# Mutational analysis of a minibinder against a Dyadobacter Dabb family protein

The binder covered a largely helical surface of a Dabb family protein from Dyadobacter, where acidic side chains lay beside exposed nonpolar ones. Its first and third helices rested on this surface, and its C-terminal tail reached toward the neighbouring strands.

Target sequence: MFVHNVFFWLKDKENEESRKALHAGLETLKGIESIVSVYIGTPASTRRPVIDASYDFAEIMIFDDEAGHDVYQIHPLHTKFVEDCAHLWEKVVIYDVEA

Starting binder, 88 residues: SRRERRLRRNRREYERARLAHELYREYLREEPLSPELRREVERLLRAVERILEEARYDDDRSFERGKRRYREVMDEFKELMGGRFEFI

A model of the two together, with the target as the first chain:
């Protein structure tokens, strides 16, 4: 199992149109057939020093294997998402997990 | 049986790797790359194609060896393309 965890920091986190655009773009990724499960969200309300709640959006995607993740990374829907939305974020952090 | 489940899993993984390879080739067919970068990329994609052609998903040891080689080549490919491709 391969789990792809992506955390986004927006350039303008107070801009509702930017937030809507990123969210809508992330939702389009659900059409990629190699994804087993996908979760899109924002920081939960939990706050402790060990919790990094500074990101604006998270995308958590589960694949059966790395090959499924490879399909995701080059899929036309993913390429379009990046093209349409990359200007919205200032920072991305990725944690890929093998289980 | 456990063996039959393993073989089905290997076959599905192989099929995904082949799909990813086909998608990369399609994308790069029209991408404007420098002659030097294109030569390097095409060398790596041909190496992937040979790994996939020789794949034996019905033999676990052979399949695992092919997966390691495939991953090594794909990691090099992604490193080369990292500045032009956002792997997000």
């Amino acid at each position: 199992m391969f789990v792809h965890n992506v955390f986004f920091w927006l350039k303008d986190k107070e801009n509702e149109e930017s937030r809507k655009a990123l969210h809508a773009g992330l939702e389009t990724l659900k059409g990629i057939e190699s994804i087993v499960s996908v979760y899109i969200g924002t920081p939960a309300s939990t706050r402790r020093p060990v919790i990094d709640a500074s990101y604006d959006f998270a995308e958590i995607m589960i694949f059966d294997d790395e090959a499924g993740h490879d399909v995701y990374q080059i899929h036309p829907l993913h390429t379009k998402f990046v093209e349409d939305c990359a200007h919205l974020w200032e920072k991305v952090v990725i944690y890929d997990v093998e289980a | 049986s456990r063996r039959e489940r393993r073989l089905r899993r290997n076959r599905r993984e192989y099929e995904r790797a082949r799909l990813a390879h086909e998608l990369y080739r399609e994308y790069l067919r029209e991408e404007p790359l420098s002659p030097e970068l294109r030569r390097e990329v095409e060398r790596l994609l041909r190496a992937v194609e040979r790994i996939l052609e020789e794949a034996r998903y019905d033999d676990d040891r052979s399949f695992e060896r092919g997966k390691r080689r495939y991953r090594e080549v794909m990691d090099e490919f992604k490193e080369l393309m990292g500045g032009r491709f956002e792997f997000i």

All structures and outcomes were computational predictions, not laboratory measurements. Each mutant was compared with the parent sequence, meaning the best design up to that point. Residues belong to the binder unless assigned to the target.

## 1. Y24D

Y24, in the first helix, lay against target I74. Y24D was expected to weaken the complex greatly, and the mutant could not be placed reliably. Aspartate probably suited this site poorly, bringing charge to a nonpolar contact near target D70.

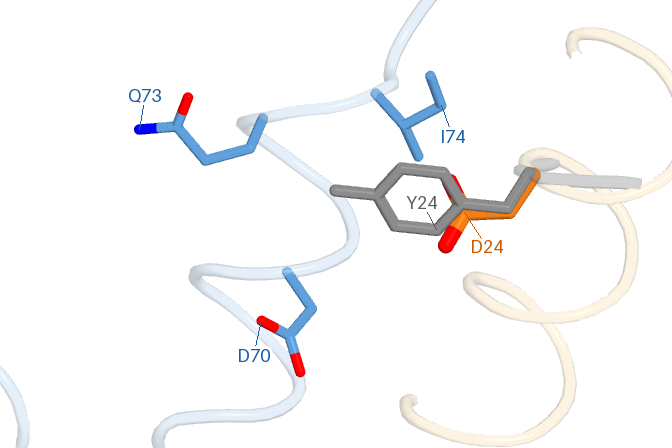
Y24D overlaid on the parent pose near target D70, Q73 and I74, with the old side chain gray, the new one orange and target residues blue. These views use one predicted model apiece and draw its polar contacts as dashes; some don't hold up in repeat predictions, and the text doesn't count them.

## 2. A20V

A20, one turn earlier, sat against target D70 and V71. According to the prediction, A20V made the binder far worse at holding the target. No dependable binding arrangement emerged, suggesting that the site lacked room for a branched side chain.

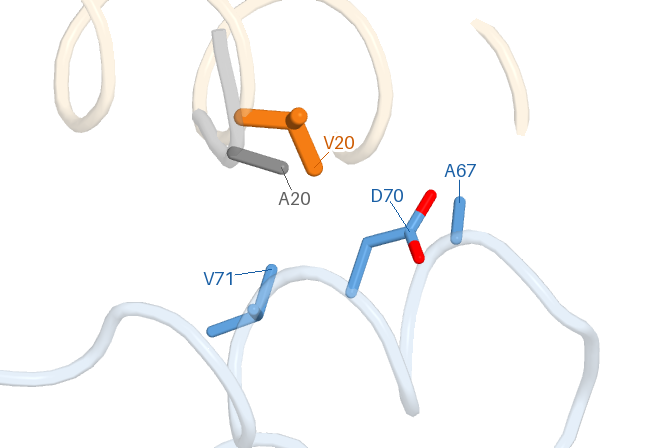
A20V beside target A67, D70 and V71.

## 3. A17I/Y27L

In the first helix, A17 grazed target A67 and Y27 rested on target I74. Grafting A17I/Y27L onto the parent sequence loosened its predicted grip. Both new residues only brushed those partners, while R16, A20 and F85 lost packing against target G68, V71 and I74, respectively. Looser packing may explain the decline, although neither mutation was isolated.

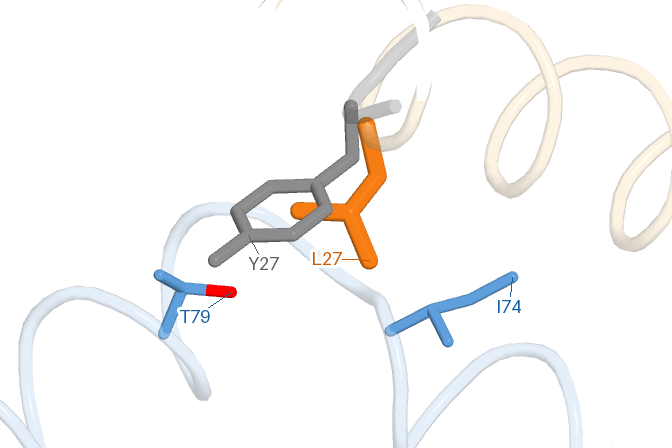
Y27L beside target I74 and T79.

## 4. R16S

R16, in the first helix, formed salt bridges with target D64 and D65 and lay against target A67 and G68. The computed verdict on R16S was a probable gain in affinity, and this mutant became the parent sequence.

S16 still touched target A67, and R12 took over the bridge to target D64. L23 gained packing on target V71 and Y24 on target D70, whereas A20 and Y27 lost theirs. The smaller residue may have let the helix settle more favorably.

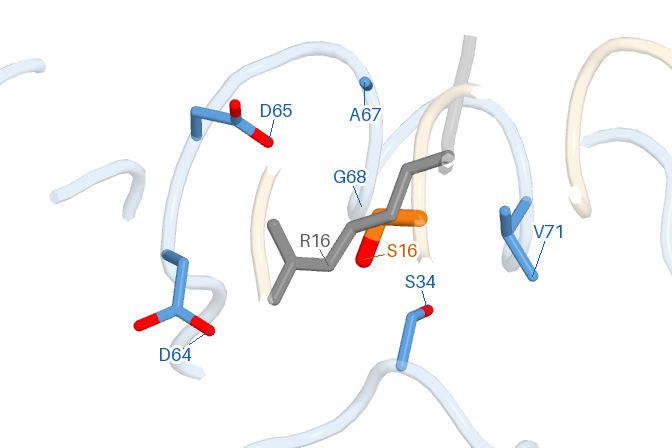
R16S among target D64, D65, A67 and G68.

## 5. Y24M

Y24 now touched target D70 and I74. Introduced into the parent sequence, Y24M produced a large loss in modelled binding. Methionine kept both partners and added target V71, and new hydrogen bonds formed elsewhere, but the bridge from R12 to target D64 disappeared. The aromatic ring may have seated the helix in a way that a flexible chain could not.

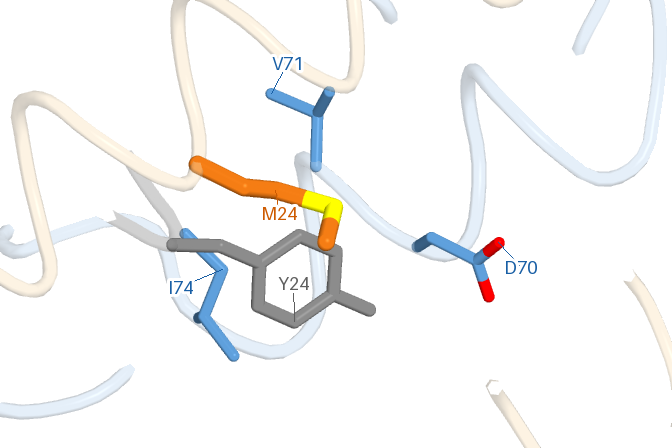
Y24M against target D70, V71 and I74.

## 6. Y24R/I88V

Y24 contacted target D70 and I74. The terminal I88 nestled among target F8, F81, W89, V92 and I94, with backbone hydrogen bonds to target Y72, Q73 and H78. Y24R/I88V appeared to leave predicted affinity much lower, and the binder's position became uncertain. Loss of the ring, poorer filling of the hydrophobic pocket, or both could have been responsible.

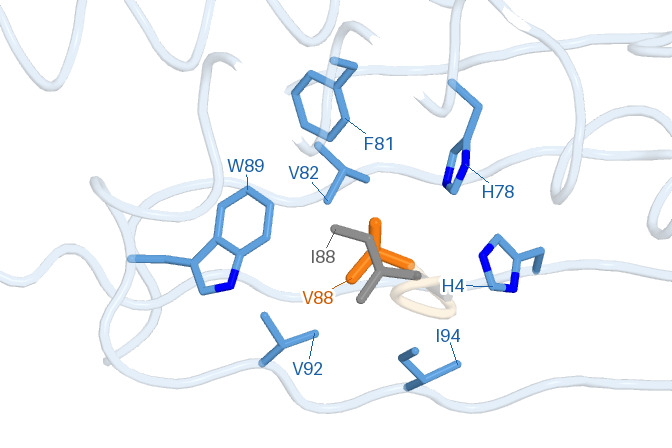
I88V among target H78, F81, W89, V92 and I94.

## 7. A20D

A20 lay just within reach of target A67, D70, V71 and I74. A20D was expected to weaken the complex severely, and no trustworthy pose was obtained. As with valine, added bulk was a plausible cause, here perhaps compounded by repulsion from target D70.

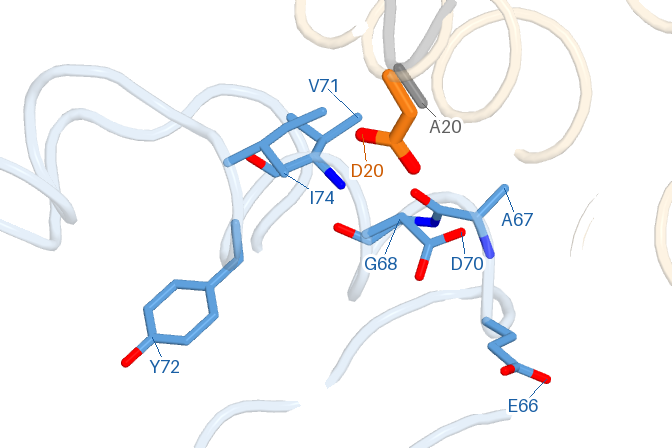
A20D overlaid on the parent pose near target A67, D70, V71 and I74.

## 8. Y27L/R71K

Y27 had no persistent partner, and R71, in the third helix, only skimmed target E66. According to the prediction, Y27L/R71K made the binder better at holding the target, and both mutations joined R16S in the parent sequence.

L27 packed against target I74, and K71 formed a salt bridge with target E66. Pairing nonpolar with nonpolar and positive with negative could each have helped, but the contributions were not separated.

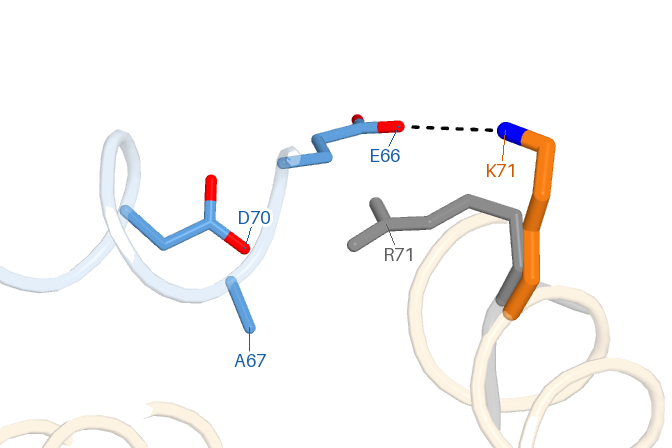
R71K near target E66, A67 and D70.

## 9. S16R/E86Q

S16 rested on target A67, and E86, in the tail, brushed target Q73. Adding S16R/E86Q to the parent sequence sharply loosened its modelled grip. Q86 met target V82, and R16 again bridged target D64 and D65, while R12 lost its hold on target D64. The arginines may have competed, though this pair alone could not assign the loss.

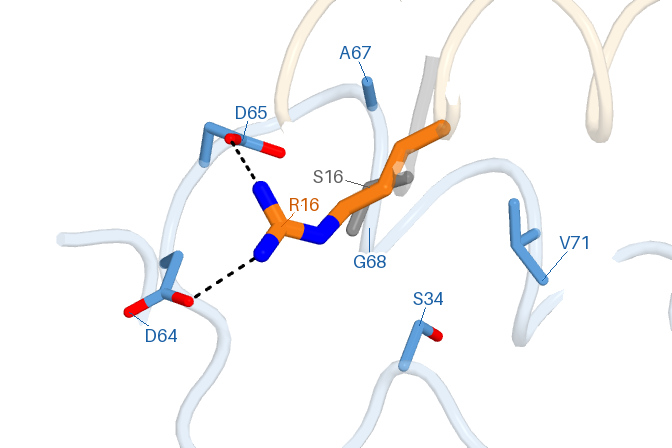
S16R near target D64, D65 and A67.

## 10. L19R/Y24M

L19, in the first helix, touched target E33 and V71, while Y24 touched target I74. The calculation pointed to a probable large loss in affinity for L19R/Y24M. The binder shifted, leaving R19 without a stable partner and R12 detached from target D64, although M24 contacted target V71 and I74. Y24M was the likelier cause, given its earlier effect alone.

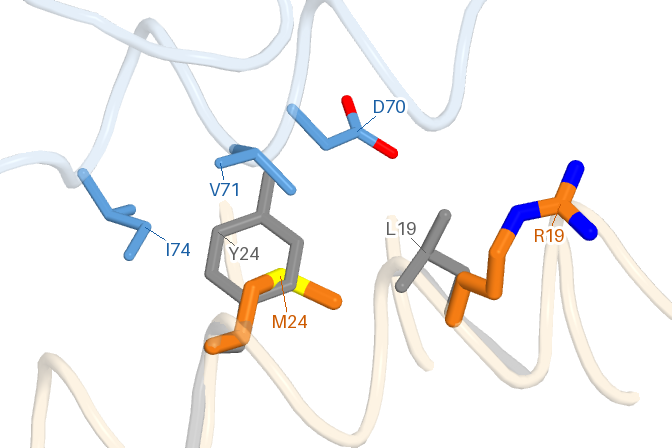
L19R/Y24M near target D70, V71 and I74, with the parent binder overlaid on the new pose.

## 11. A17R/E86P

A17 and E86 made only glancing contact with target A67 and Q73, respectively. Introduced into the parent sequence, A17R/E86P produced a loss in predicted binding. R17 bridged target D65 and packed against target A67, P86 remained marginal, and I88 lost contact with target V92. Proline may have constrained the tail, but its effect was not isolated.

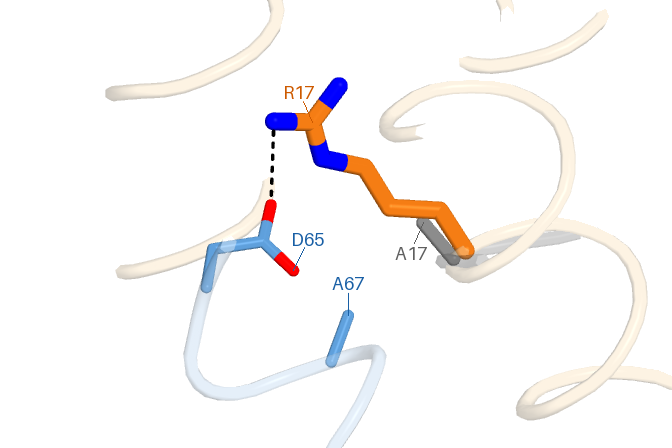
A17R beside target D65 and A67.

## 12. S16R

S16 lay against target A67. S16R alone appeared to leave computed affinity far lower. Arginine regained its bridges to target D64 and D65, but R12 parted from target D64 and L27 from target I74. This reversion isolated the cost of arginine here, which probably arose from displacing better contacts along the helix.

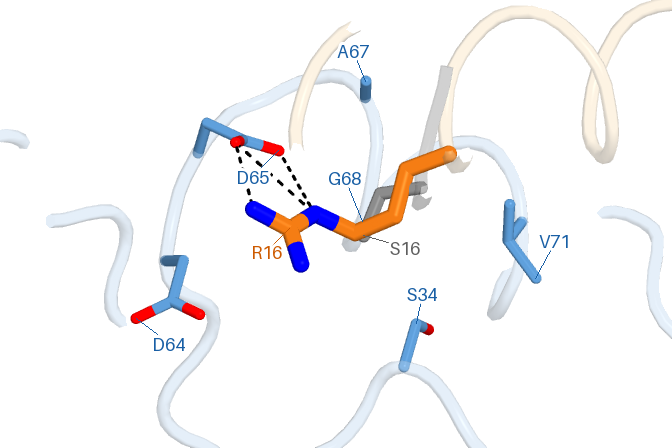
S16R among target D64, D65, A67 and G68.

## 13. S16R/A17M

S16 packed against target A67, which A17 only grazed. S16R/A17M was expected to weaken the complex substantially. M17 made no closer contact than alanine, and R16 engaged target D64 and D65 as R12 and L27 lost their partners. The resemblance to S16R alone suggested that methionine offered no rescue.

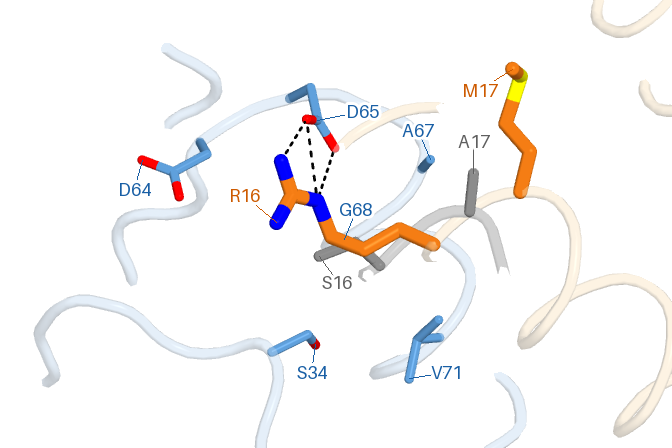
S16R/A17M near target D64, D65 and A67.

## 14. S16Y

The small S16 side chain sat on target A67. According to the prediction, S16Y made the binder much worse at holding the target. Tyrosine hydrogen-bonded to the backbone of target E33 and touched target S34 and G68, while R12 lost its packing against target D64. Because tyrosine and arginine both fared poorly, size seemed a better explanation than charge.

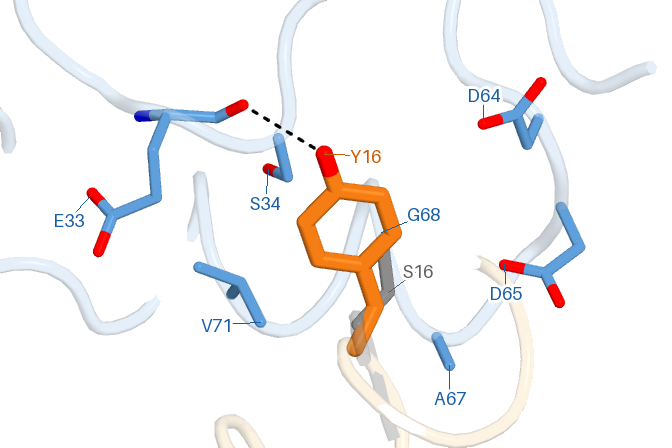
S16Y near target E33, S34, D64 and G68.

## 15. S16R/V73G

S16 contacted target A67, whereas V73, in the third helix, had no lasting contact with the target. Grafting S16R/V73G onto the parent sequence greatly loosened its predicted grip. G73 also lacked a partner, and R16 bridged target D64 and D65 as the R12 and L27 contacts vanished. Glycine can destabilize helices, but S16R probably sufficed to explain the result.

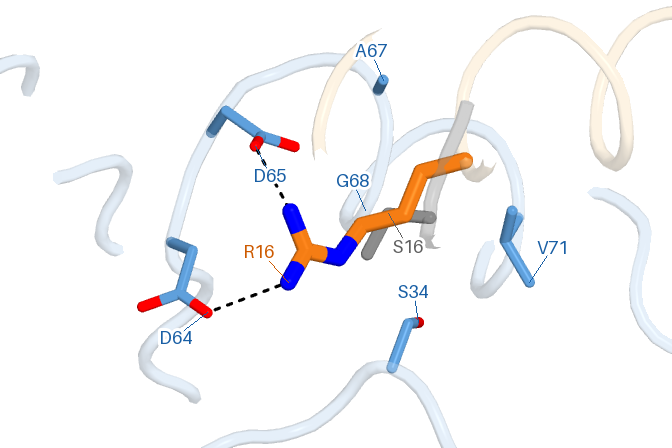
S16R beside target D64, D65, A67 and V71.

## 16. S16R/D75R

S16 touched target A67, and D75, in the third helix, lay near the similarly charged target E66. The computed reading of S16R/D75R was a probable steep loss in affinity. R75 found no steady partner, although K71 gained a bridge to target E98. R16 again replaced R12 at target D64, which likely outweighed any relief of repulsion.

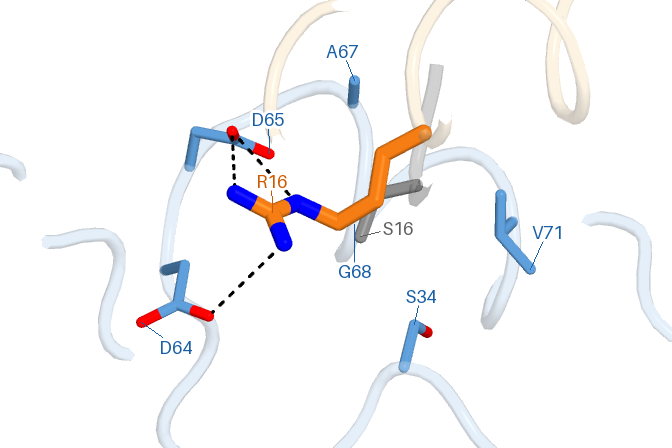
S16R with target D64, D65 and G68.

## 17. L19R/E86Q

L19 lay against target E33 and V71, and E86 skimmed target Q73. Introduced into the parent sequence, L19R/E86Q produced essentially no net change in modelled binding and was not carried forward. R19 bridged target E33 while still touching target V71, and Q86 packed against target Q73. Arginine's aliphatic stem may have stood in for leucine, with the new bridge adding little.

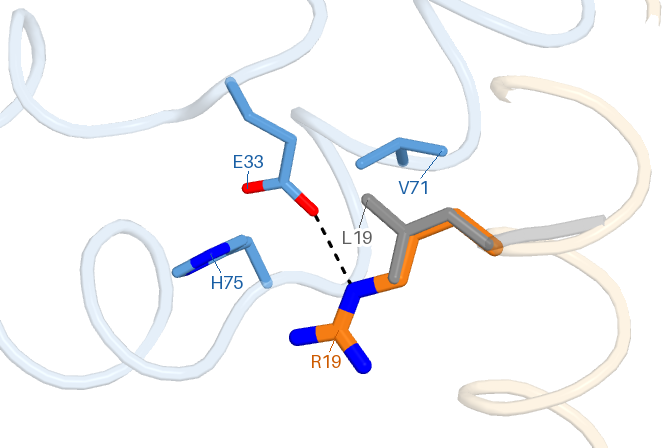
L19R among target E33, V71 and H75.

## 18. E13V/F85Y

E13, in the first helix, touched target D65 despite their shared charge, and F85, in the tail, rested on target I74. E13V/F85Y appeared to leave predicted affinity much lower. The binder moved: V13 met target A67, Y85 had no stable contact, and S16, L19 and L23 each lost packing. Either mutation could have driven this rearrangement.

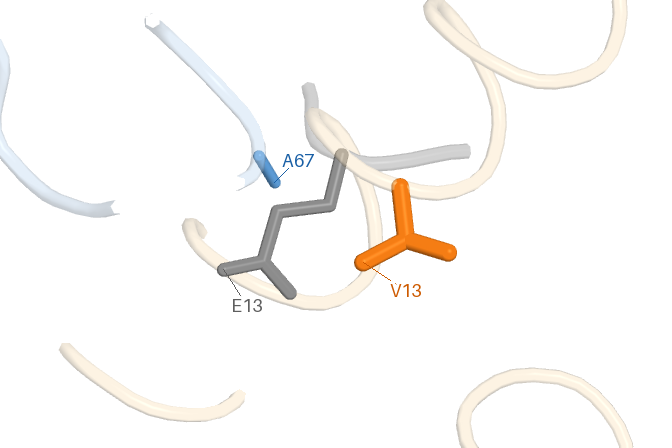
E13V near target A67, with the parent binder overlaid on the new pose.

## Final design and interface preferences

The best design carried R16S/Y27L/R71K. It was predicted to bind far better than the starting sequence, and its interface was modelled with confidence.

Final sequence: SRRERRLRRNRREYESARLAHELYRELLREEPLSPELRREVERLLRAVERILEEARYDDDRSFERGKRRYKEVMDEFKELMGGRFEFI

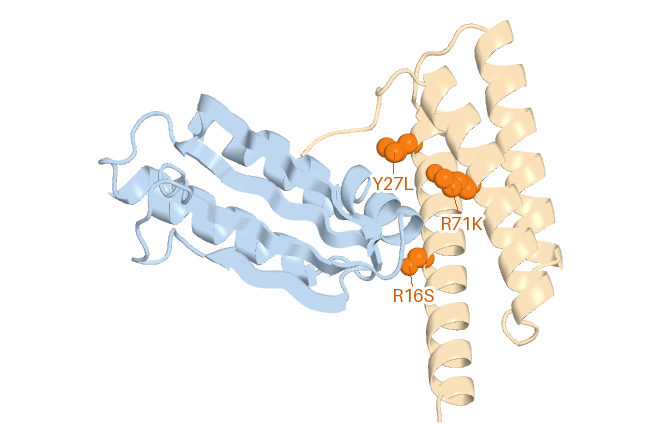
The final complex, with the target pale blue, the binder pale orange and the side chains changed from the start as orange spheres.

The predictions favored a nonpolar face over target V71 and I74, supplied by L19, L23, Y24, L27 and F85. Tyrosine was preferred at position 24 over every replacement tried, whereas position 19 tolerated arginine alongside E86Q. In the tail, hydrophobic I88 sat among target F8, W89, V92 and I94, supported by backbone hydrogen bonds to target Y72, Q73 and H78.

Small residues were favored where the first helix approached target A67, namely serine at 16 and alanine at 20. Basic residues matched the acidic rim, with R12 at target D64, K71 at target E66, and K78 at target E66 and D70, although K71 was tested only together with L27.

The predictions argued against bulk at 16, branching or negative charge at 20, and removal of the ring at 24. No mutant with an altered tail improved on its parent, though each also carried another mutation. New salt bridges appeared worthwhile only when the surrounding contacts could still seat the helix well.